Researcher: The target is the TrmB N-terminal domain-containing transcription regulator: MSDTPEMSDLLDAEDPRFQQVLSCVFGIKTHESRTYLTLLDHPGSTVAELADVLDRDRSNINRSLTTLIEKGLAERERRLLDSGGYIYQYTGTELPEAKSMLHDALDEWVERVHRSIDDYGEEAAS

The starting nanobody, numbered sequentially along its chain, is: QVQLQESGGGLVQAGGSLRLSCAASGNIDSINIMGWYRQAPGKERELVAGITSKGRAFYADSVKGRFTISRDNAKNTVYLQMNSLKPEDTAVYYCAVTLLPYAPLGRSNAYWGQGTQVTVSS

A model of the two together, with the target as the first chain:
């Protein structure tokens, strides 16, 4: 079973869920999309807090957050504690912006596919 | 290195309108998303509106229908038309821009302006 959905999975789905769309278009695993959606409900969460909510270990959550940050879906901020130490808090890209990013990414992919279709056979050496 | 200059803030009565502008300069060939955040006293900075380089606009629920964002790519300038202003809209408004490819609006990887005060009296 693939952890990263393919575009064909969306095309076969009668009613694709938003989480499936996120995973397919951003190219992230299903559990990473779930982590992003959970982070939207829990802005400013630590790795430990997300691990508890998602019932996953901290190392898995940390890897998911790293992927989300790489894809522009999350960000972390270091906060100075009164005790003098630091804690990292994570926020998700707000849903309106993420939806715009999704639409643009899909549009770009479609445009590339159209060009590939149009360009086939234009070379003299076909 | 992008420099941002906001303008258009001020004092207005409830129900009134203001138009904010933000001009970007410097290494502007890679600007992707332009937009606005605001911060009221004692509150965290929050998204207001953004617009992608392809012209796709997005809005926070609290301003949808009242605010309109637009951009002029030739001038690298983003505008925020704010209509039907409410006292709750009182805040410092910050222009923000991101660069391709991994930079959503409004975080540590964005460029920020200095802010312009908007005050809506009741």
């Amino acid at each position: 079973m693939s952890d990263t959905p393919e575009m064909s999975d969306l095309l076969d789905a009668e009613d694709p869920r938003f989480q499936q769309v996120l995973s397919c278009v951003f190219g992230i695993k299903t559990h990473e999309s779930r982590t992003y959606l959970t982070l939207l409900d829990h802005p400013g969460s630590t790795v430990a807090e997300l691990a508890d909510v998602l019932d996953r270990d901290r190392s898995n959550i940390n890897r998911s957050l790293t992927t989300l940050i790489e894809k522009g879906l999350a960000e972390r901020e270091r906060r100075l504690l009164d005790s003098g130490g630091y804690i990292y808090q994570y926020t998700g890209t707000e849903l309106p912006e993420a939806k715009s990013m999704l639409h643009d990414a899909l549009d770009e992919w479609v445009e590339r596919v159209h060009r590939s279709i149009d360009d086939y056979g234009e070379e003299a050496a076909s | 290195q992008v420099q941002l200059q906001e303008s258009g803030g001020g004092l207005v009565q409830a129900g009134g309108s203001l138009r904010l502008s933000c001009a970007a300069s410097g290494n502007i060939d890679s600007i992707n998303i332009m937009g606005w955040y605001r911060q009221a006293p004692g509150k965290e900075r929050e998204l207001v509106a953004g617009i992608t380089s392809k012209g796709r606009a997005f809005y926070a629920d609290s301003v949808k229908g009242r605010f309109t964002i637009s951009r002029d790519n030739a001038k690298n300038t983003v505008y925020l038309q704010m209509n039907s202003l409410k006292p709750e809209d009182t805040a410092v408004y910050y222009c923000a821009v991101t660069l391709l490819p991994y930079a959503p609006l409004g975080r540590s990887n964005a460029y920020w302006g200095q802010g312009t005060q908007v005050t809506v009296s009741s």

Modeller: All the structures and binding outcomes here come from computation, not measurement.

Researcher: Suppose P104Y is introduced into the binder's CDR3. What happens to binding?

Modeller: It would probably weaken. Binder Pro104 rests against the target's Gly72 and Thr93, whereas the tyrosine variant has no reliably predicted placement. Proline is compact and restricts its backbone, so a large aromatic may crowd the site or loosen the loop. The starting design remains the template.

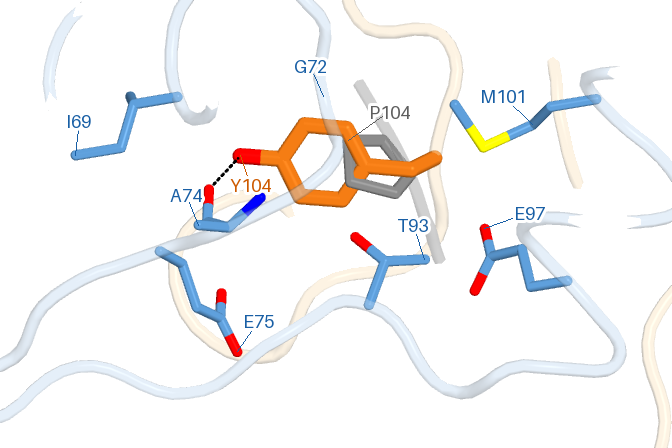
P104Y near target Gly72, Thr93 and Glu97, with the old side chain gray, the new one orange and target residues blue. In every panel, a dashed line is a polar contact in that particular model; the text counts only contacts that most of the models share.

Researcher: How does K54Y, in CDR2, alter the interaction with the target?

Modeller: The predicted interaction is diminished, so the template keeps its lysine. Binder Lys54 only grazes the target's Asp104, Asp107, Glu108 and Glu111, and with tyrosine the binding arrangement becomes uncertain. Charges attract without close contact, so the lysine may help simply by lying near this acidic patch.

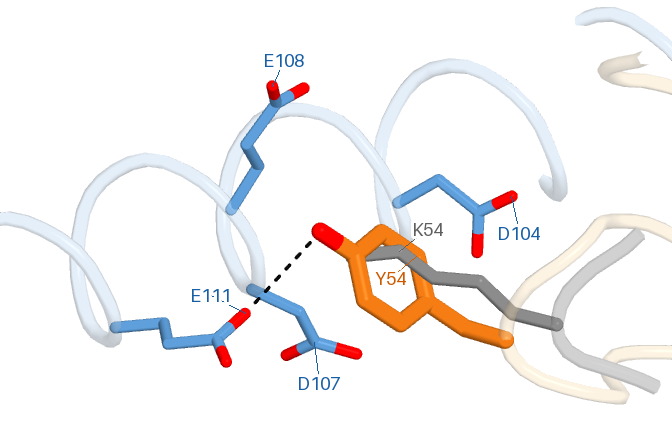
K54Y beside target Asp104, Asp107, Glu108 and Glu111.

Researcher: Briefly, I33T+R56S+L105F and binding?

Modeller: They are predicted to impair it, and are dropped. In the template, CDR1's Ile33 leans on target Glu97, and CDR3's Leu105 makes a backbone hydrogen bond to that glutamate. CDR2's Arg56 lies along target Ser100 and His103 and forms salt bridges with Asp104 and Asp107. The variant has no dependable docking position. Serine cannot replace those salt bridges, a plausible cost, but the edits' effects cannot be separated.

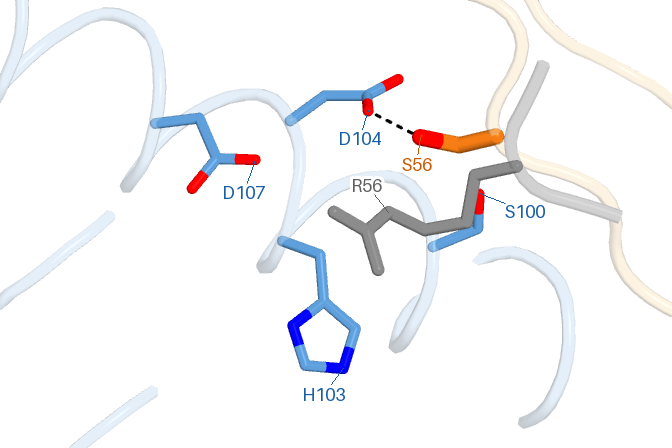
R56S with target Ser100, His103, Asp104 and Asp107.

Researcher: Does Y102G, in CDR3, strengthen or weaken the complex?

Modeller: It strengthens the modelled complex and gives a new template. Binder Tyr102 merely skims target Lys71 and Gly72, as does the glycine, which also comes near Met101. Further along the loop, binder Arg107 gains a salt bridge with target Glu77, while binder Ser108 loses its backbone hydrogen bond to target Glu75. Replacing a little-used ring with flexible glycine may let CDR3 settle more comfortably.

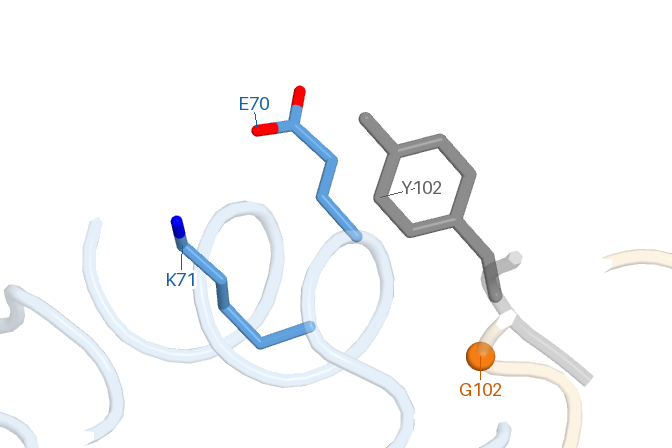
Y102G near target Glu70 and Lys71.

Researcher: What would happen to binding with F58Y, in CDR2?

Modeller: It would likely weaken, so Phe58 stays. Its ring sits on the target's Pro96, Glu97 and Ser100, at the start of a helix. Tyrosine adds only a hydroxyl, yet no trustworthy complex emerges. The fit may leave little room for an extra polar group.

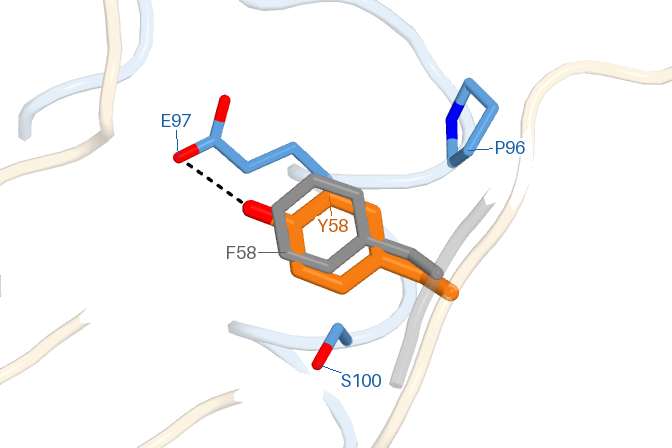
F58Y against target Pro96, Glu97 and Ser100.

Researcher: State how F58L changes the interaction.

Modeller: It is greatly diminished in the prediction, and the template is unchanged. The binder's position on the target is again unresolved. Leucine is hydrophobic too, but smaller and branched, so covering target Pro96, Glu97 and Ser100 seems to take a broad, flat ring.

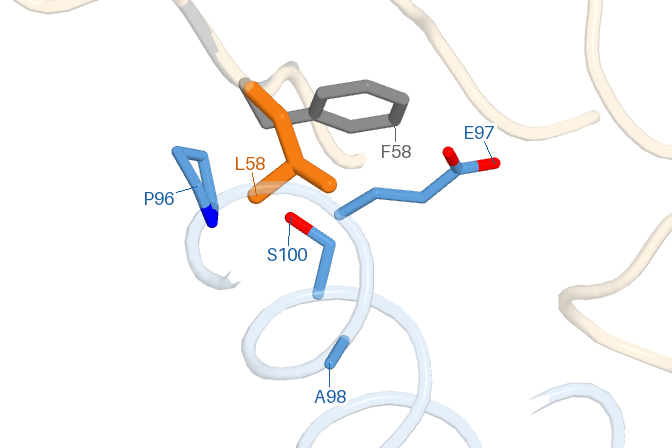
F58L laid onto the earlier design's pose, near target Pro96, Glu97 and Ser100.

Researcher: In short, T52L in CDR2 and binding?

Modeller: It improves predicted binding and is carried forward. Binder Thr52 touches and hydrogen-bonds to target Asp104. Leucine gives up that bond but lies against both Ser100 and Asp104 on the target helix.

Elsewhere, binder Leu47 meets target Pro96, the backbone of binder Ala57 hydrogen-bonds to target Ser100, and binder Asn109 hydrogen-bonds to target Glu75. Binder Lys54 loses contact with target Asp104, and the Arg107 salt bridge to target Glu77 lapses. Broader nonpolar coverage of the helix appears to outweigh these losses.

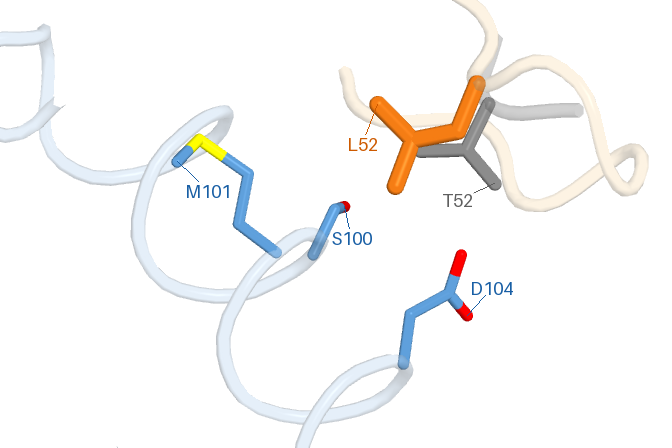
T52L with target Ser100, Met101 and Asp104.

Researcher: Does L52R+P104G+S108R make the complex stronger or weaker?

Modeller: Much weaker, by prediction, so none is kept. Binder Arg52 contacts target Ser100 and Met101 and forms a salt bridge with Asp104. Binder Arg108 swaps serine's backbone hydrogen bond to target Glu75 for packing on Glu75 and Glu77 and a salt bridge with the latter. However, binder Gly104 only brushes target Gly72 and Glu97, without proline's snug fit, and binder Ala57 loses its bond to target Ser100.

No single edit can be blamed, but new salt bridges alone do not ensure a better design.

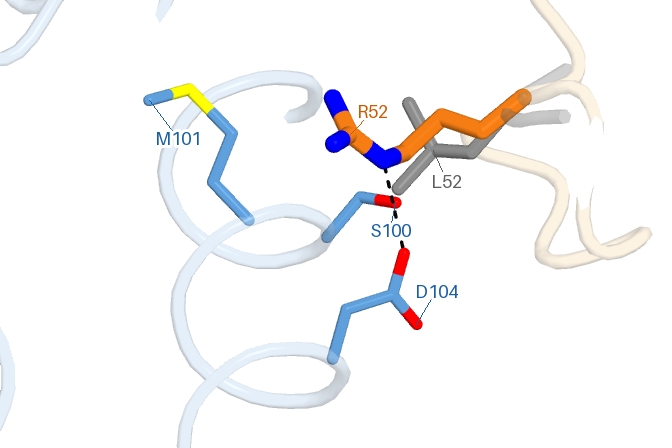
L52R with target Ser100, Met101 and Asp104.

Researcher: Suppose CDR3 receives L100G+A103R+S108V. What happens?

Modeller: Binding would likely improve, and all three enter the template. Binder positions 100 and 103 have no lasting target contact before or after. Binder Val108 retains serine's backbone hydrogen bond to target Glu75 and adds packing against Glu75 and Glu77, on a target strand. Binder Asn109 gains a backbone bond to Glu75, while the contacts of binder Leu47 with target Pro96 and binder Ala57 with target Ser100 disappear.

Valine favors extended backbones, which could suit this strand, but loop flexibility or added positive charge could contribute too.

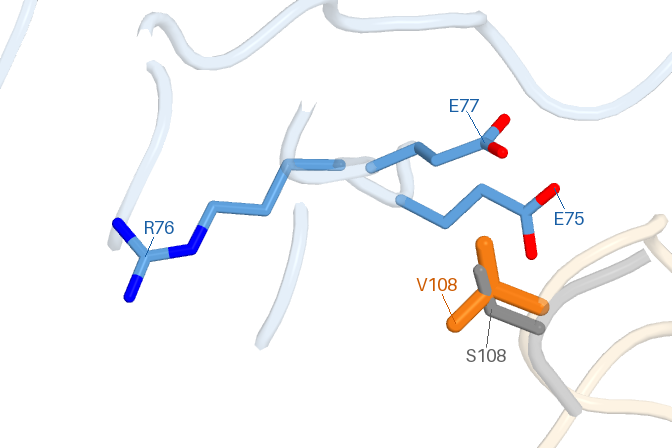
S108V beside target Glu75, Arg76 and Glu77.

Researcher: How does L52R+P104G+V108R affect this template's interaction?

Modeller: The modelled interaction is sharply diminished, so the template stands. These edits replace binder Leu52 on target Ser100 and Asp104, binder Pro104 on target Gly72 and Thr93, and binder Val108 on target Glu75 and Glu77. No convincing arrangement results. Long charged side chains and a floppier loop may fit poorly, though their separate costs remain unknown.

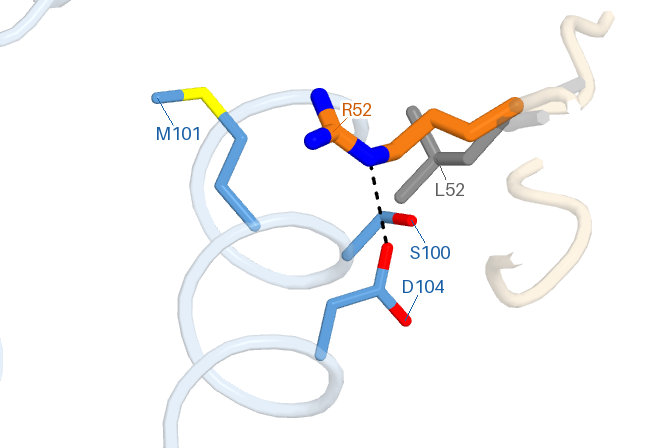
L52R near target Ser100, Met101 and Asp104.

Researcher: Briefly, I33V+Y59F and binding?

Modeller: The pair is expected to improve it, and joins the template. Binder position 33 in CDR1 now only skims target Glu97, with either residue, and position 59 in CDR2 likewise skims target Pro96. The differences appear elsewhere. Binder Leu47 regains target Pro96, binder Leu52 shifts from target Asp104 to Met101, a more hydrophobic partner, and binder Asn109 nestles against target Glu75. Trimming these side chains may adjust how the binder sits, but their own contacts do not explain the gain.

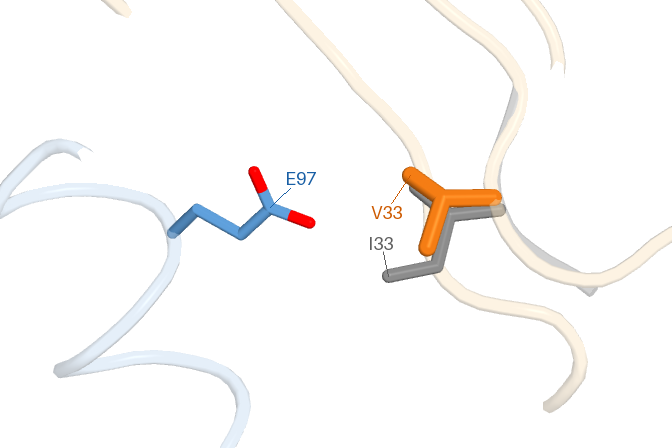
I33V near target Glu97.

Researcher: Does R56E strengthen or weaken the complex?

Modeller: It severely weakens the predicted complex, so arginine stays. Binder Arg56 lies across target Ser100, His103 and Asp104 and pairs its charge with Asp104 and Asp107. Glutamate holds no stable contact, and the binder shifts. Binder Leu52 leaves target Met101, binder Arg107 loses the salt bridge it has re-formed with target Glu77, and binder Asn109 loses a hydrogen bond to target Glu75. Turning attraction into repulsion at the acidic helix probably unsettles the wider interface.

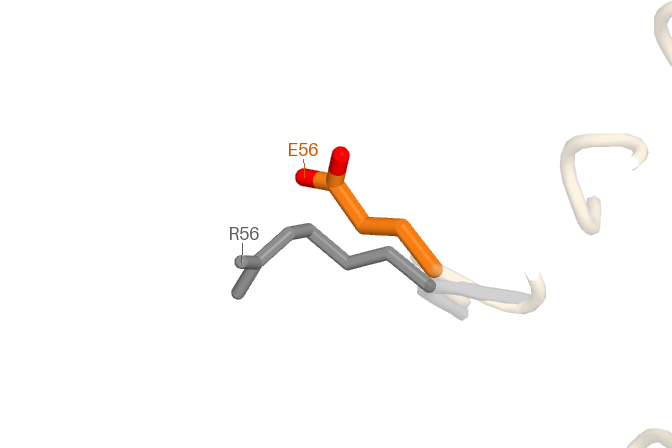
R56E, with the old binder laid onto the new pose and no target residue close enough to draw.

Researcher: What would F58L do to binding in the current template?

Modeller: It would probably weaken it a great deal, and is discarded. Binder Phe58 still covers target Pro96, Glu97 and Ser100, and leucine again leaves the docking uncertain. The edits adopted elsewhere apparently cannot make up for the ring.

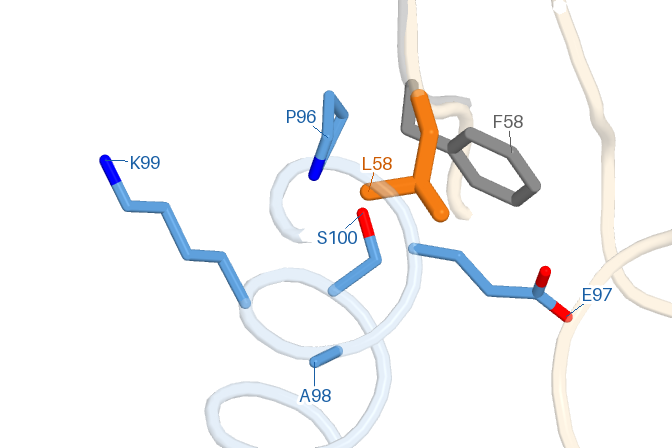
F58L laid onto the earlier design's pose, with target Pro96, Glu97 and Ser100.

Researcher: State how G102A+P104I+L105I, in CDR3, alters the interaction.

Modeller: The computed interaction is markedly diminished, and the template is retained. Binder Ala102 loses glycine's faint touch on target Gly72, and binder Ile104 keeps proline's contact with Gly72 but not Thr93. Binder Ile105 packs against target Thr93 and Glu97, yet lacks leucine's backbone hydrogen bond to Glu97. Binder Leu52 also leaves target Met101, and binder Arg107 loses its salt bridge with target Glu77.

Replacing glycine and proline changes which backbone shapes are favored, so the set may distort the loop, though no edit is isolated.

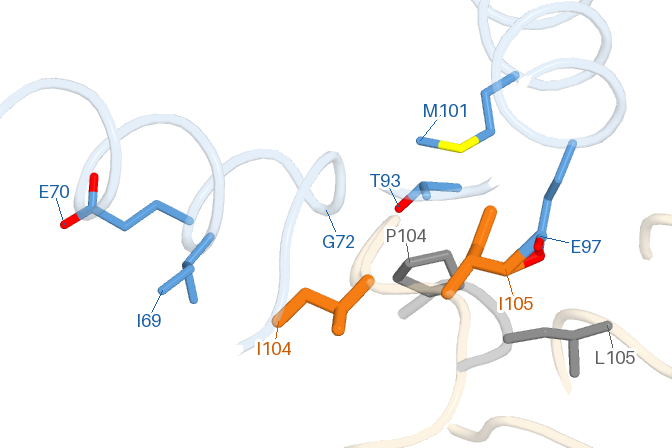
P104I+L105I near target Gly72, Thr93, Glu97 and Met101.

Researcher: In short, F58E and binding?

Modeller: It is predicted to impair it badly, so Phe58 remains. The ring's contacts with target Pro96, Glu97 and Ser100 give way to a complex that cannot be placed with confidence. Glutamate removes the flat nonpolar surface, as leucine does, and may also repel the target's Glu97.

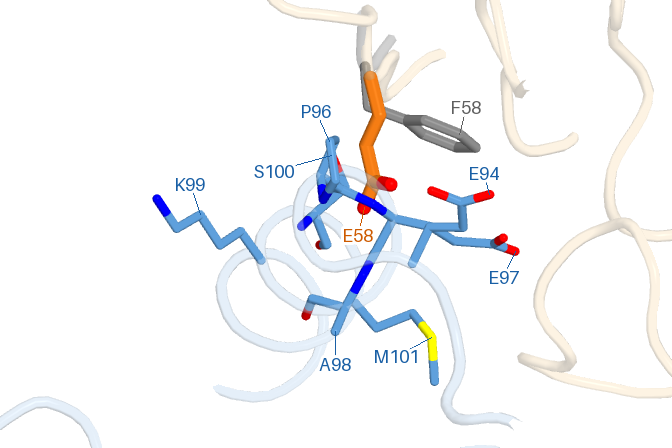
F58E laid onto the earlier design's pose, near target Glu94, Pro96, Glu97 and Ser100.

Researcher: Does V108A strengthen or weaken the complex?

Modeller: Neither, to any appreciable degree in the prediction, so the template keeps valine. Binder Ala108 preserves the backbone hydrogen bond to target Glu75 and the packing on Glu75 and Glu77, while binder Arg107 gains packing on that Glu77. Valine's branching therefore seems dispensable, and a small nonpolar side chain enough.

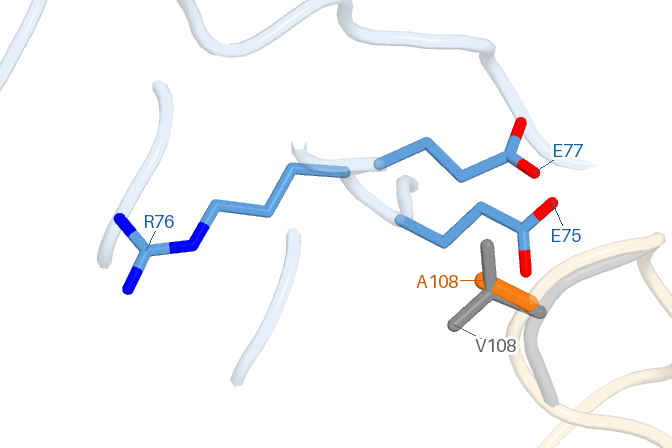
V108A beside target Glu75, Arg76 and Glu77.

Researcher: Which design is best overall?

Modeller: The template carrying I33V+T52L+Y59F+L100G+Y102G+A103R+S108V. It has a confidently modelled interface and is predicted to bind far better than the start.

Its sequence is: QVQLQESGGGLVQAGGSLRLSCAASGNIDSINVMGWYRQAPGKERELVAGILSKGRAFFADSVKGRFTISRDNAKNTVYLQMNSLKPEDTAVYYCAVTLGPGRPLGRVNAYWGQGTQVTVSS

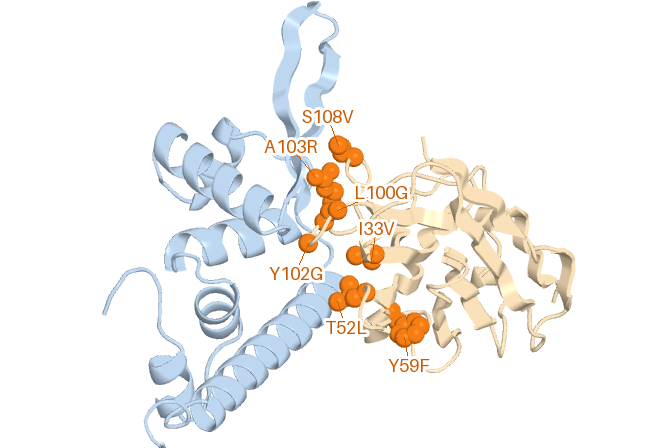
The whole final complex, with the target pale blue, the binder pale orange and side chains that differ from the start as orange spheres.

Researcher: What does this target want from a binder?

Modeller: Along the target helix, the predictions favor phenylalanine at binder position 58, over Pro96, Glu97 and Ser100, and arginine at 56, facing Asp104 and Asp107. They prefer leucine to threonine at 52, against target Ser100 and Met101, and lysine to tyrosine at 54, near the acidic patch. Framework Leu47 adds contact with target Glu94 and Pro96.

In CDR3, they favor glycine at 102, proline at 104 against target Gly72 and Thr93, and a Leu105 backbone placed to bond with target Glu97. Binder residues 107 to 109 hold the target strand through backbone hydrogen bonds to Glu75, with Arg107 reaching Glu77 and valine or alanine serving at 108.

They argue against tyrosine, leucine or glutamate at binder position 58, negative charge at 56, and replacing Pro104, although only tyrosine is tested alone there. Arginines at 52 and 108 fare poorly in combination with Gly104, so this acidic target seems to reward added positive charge only if the close fit survives.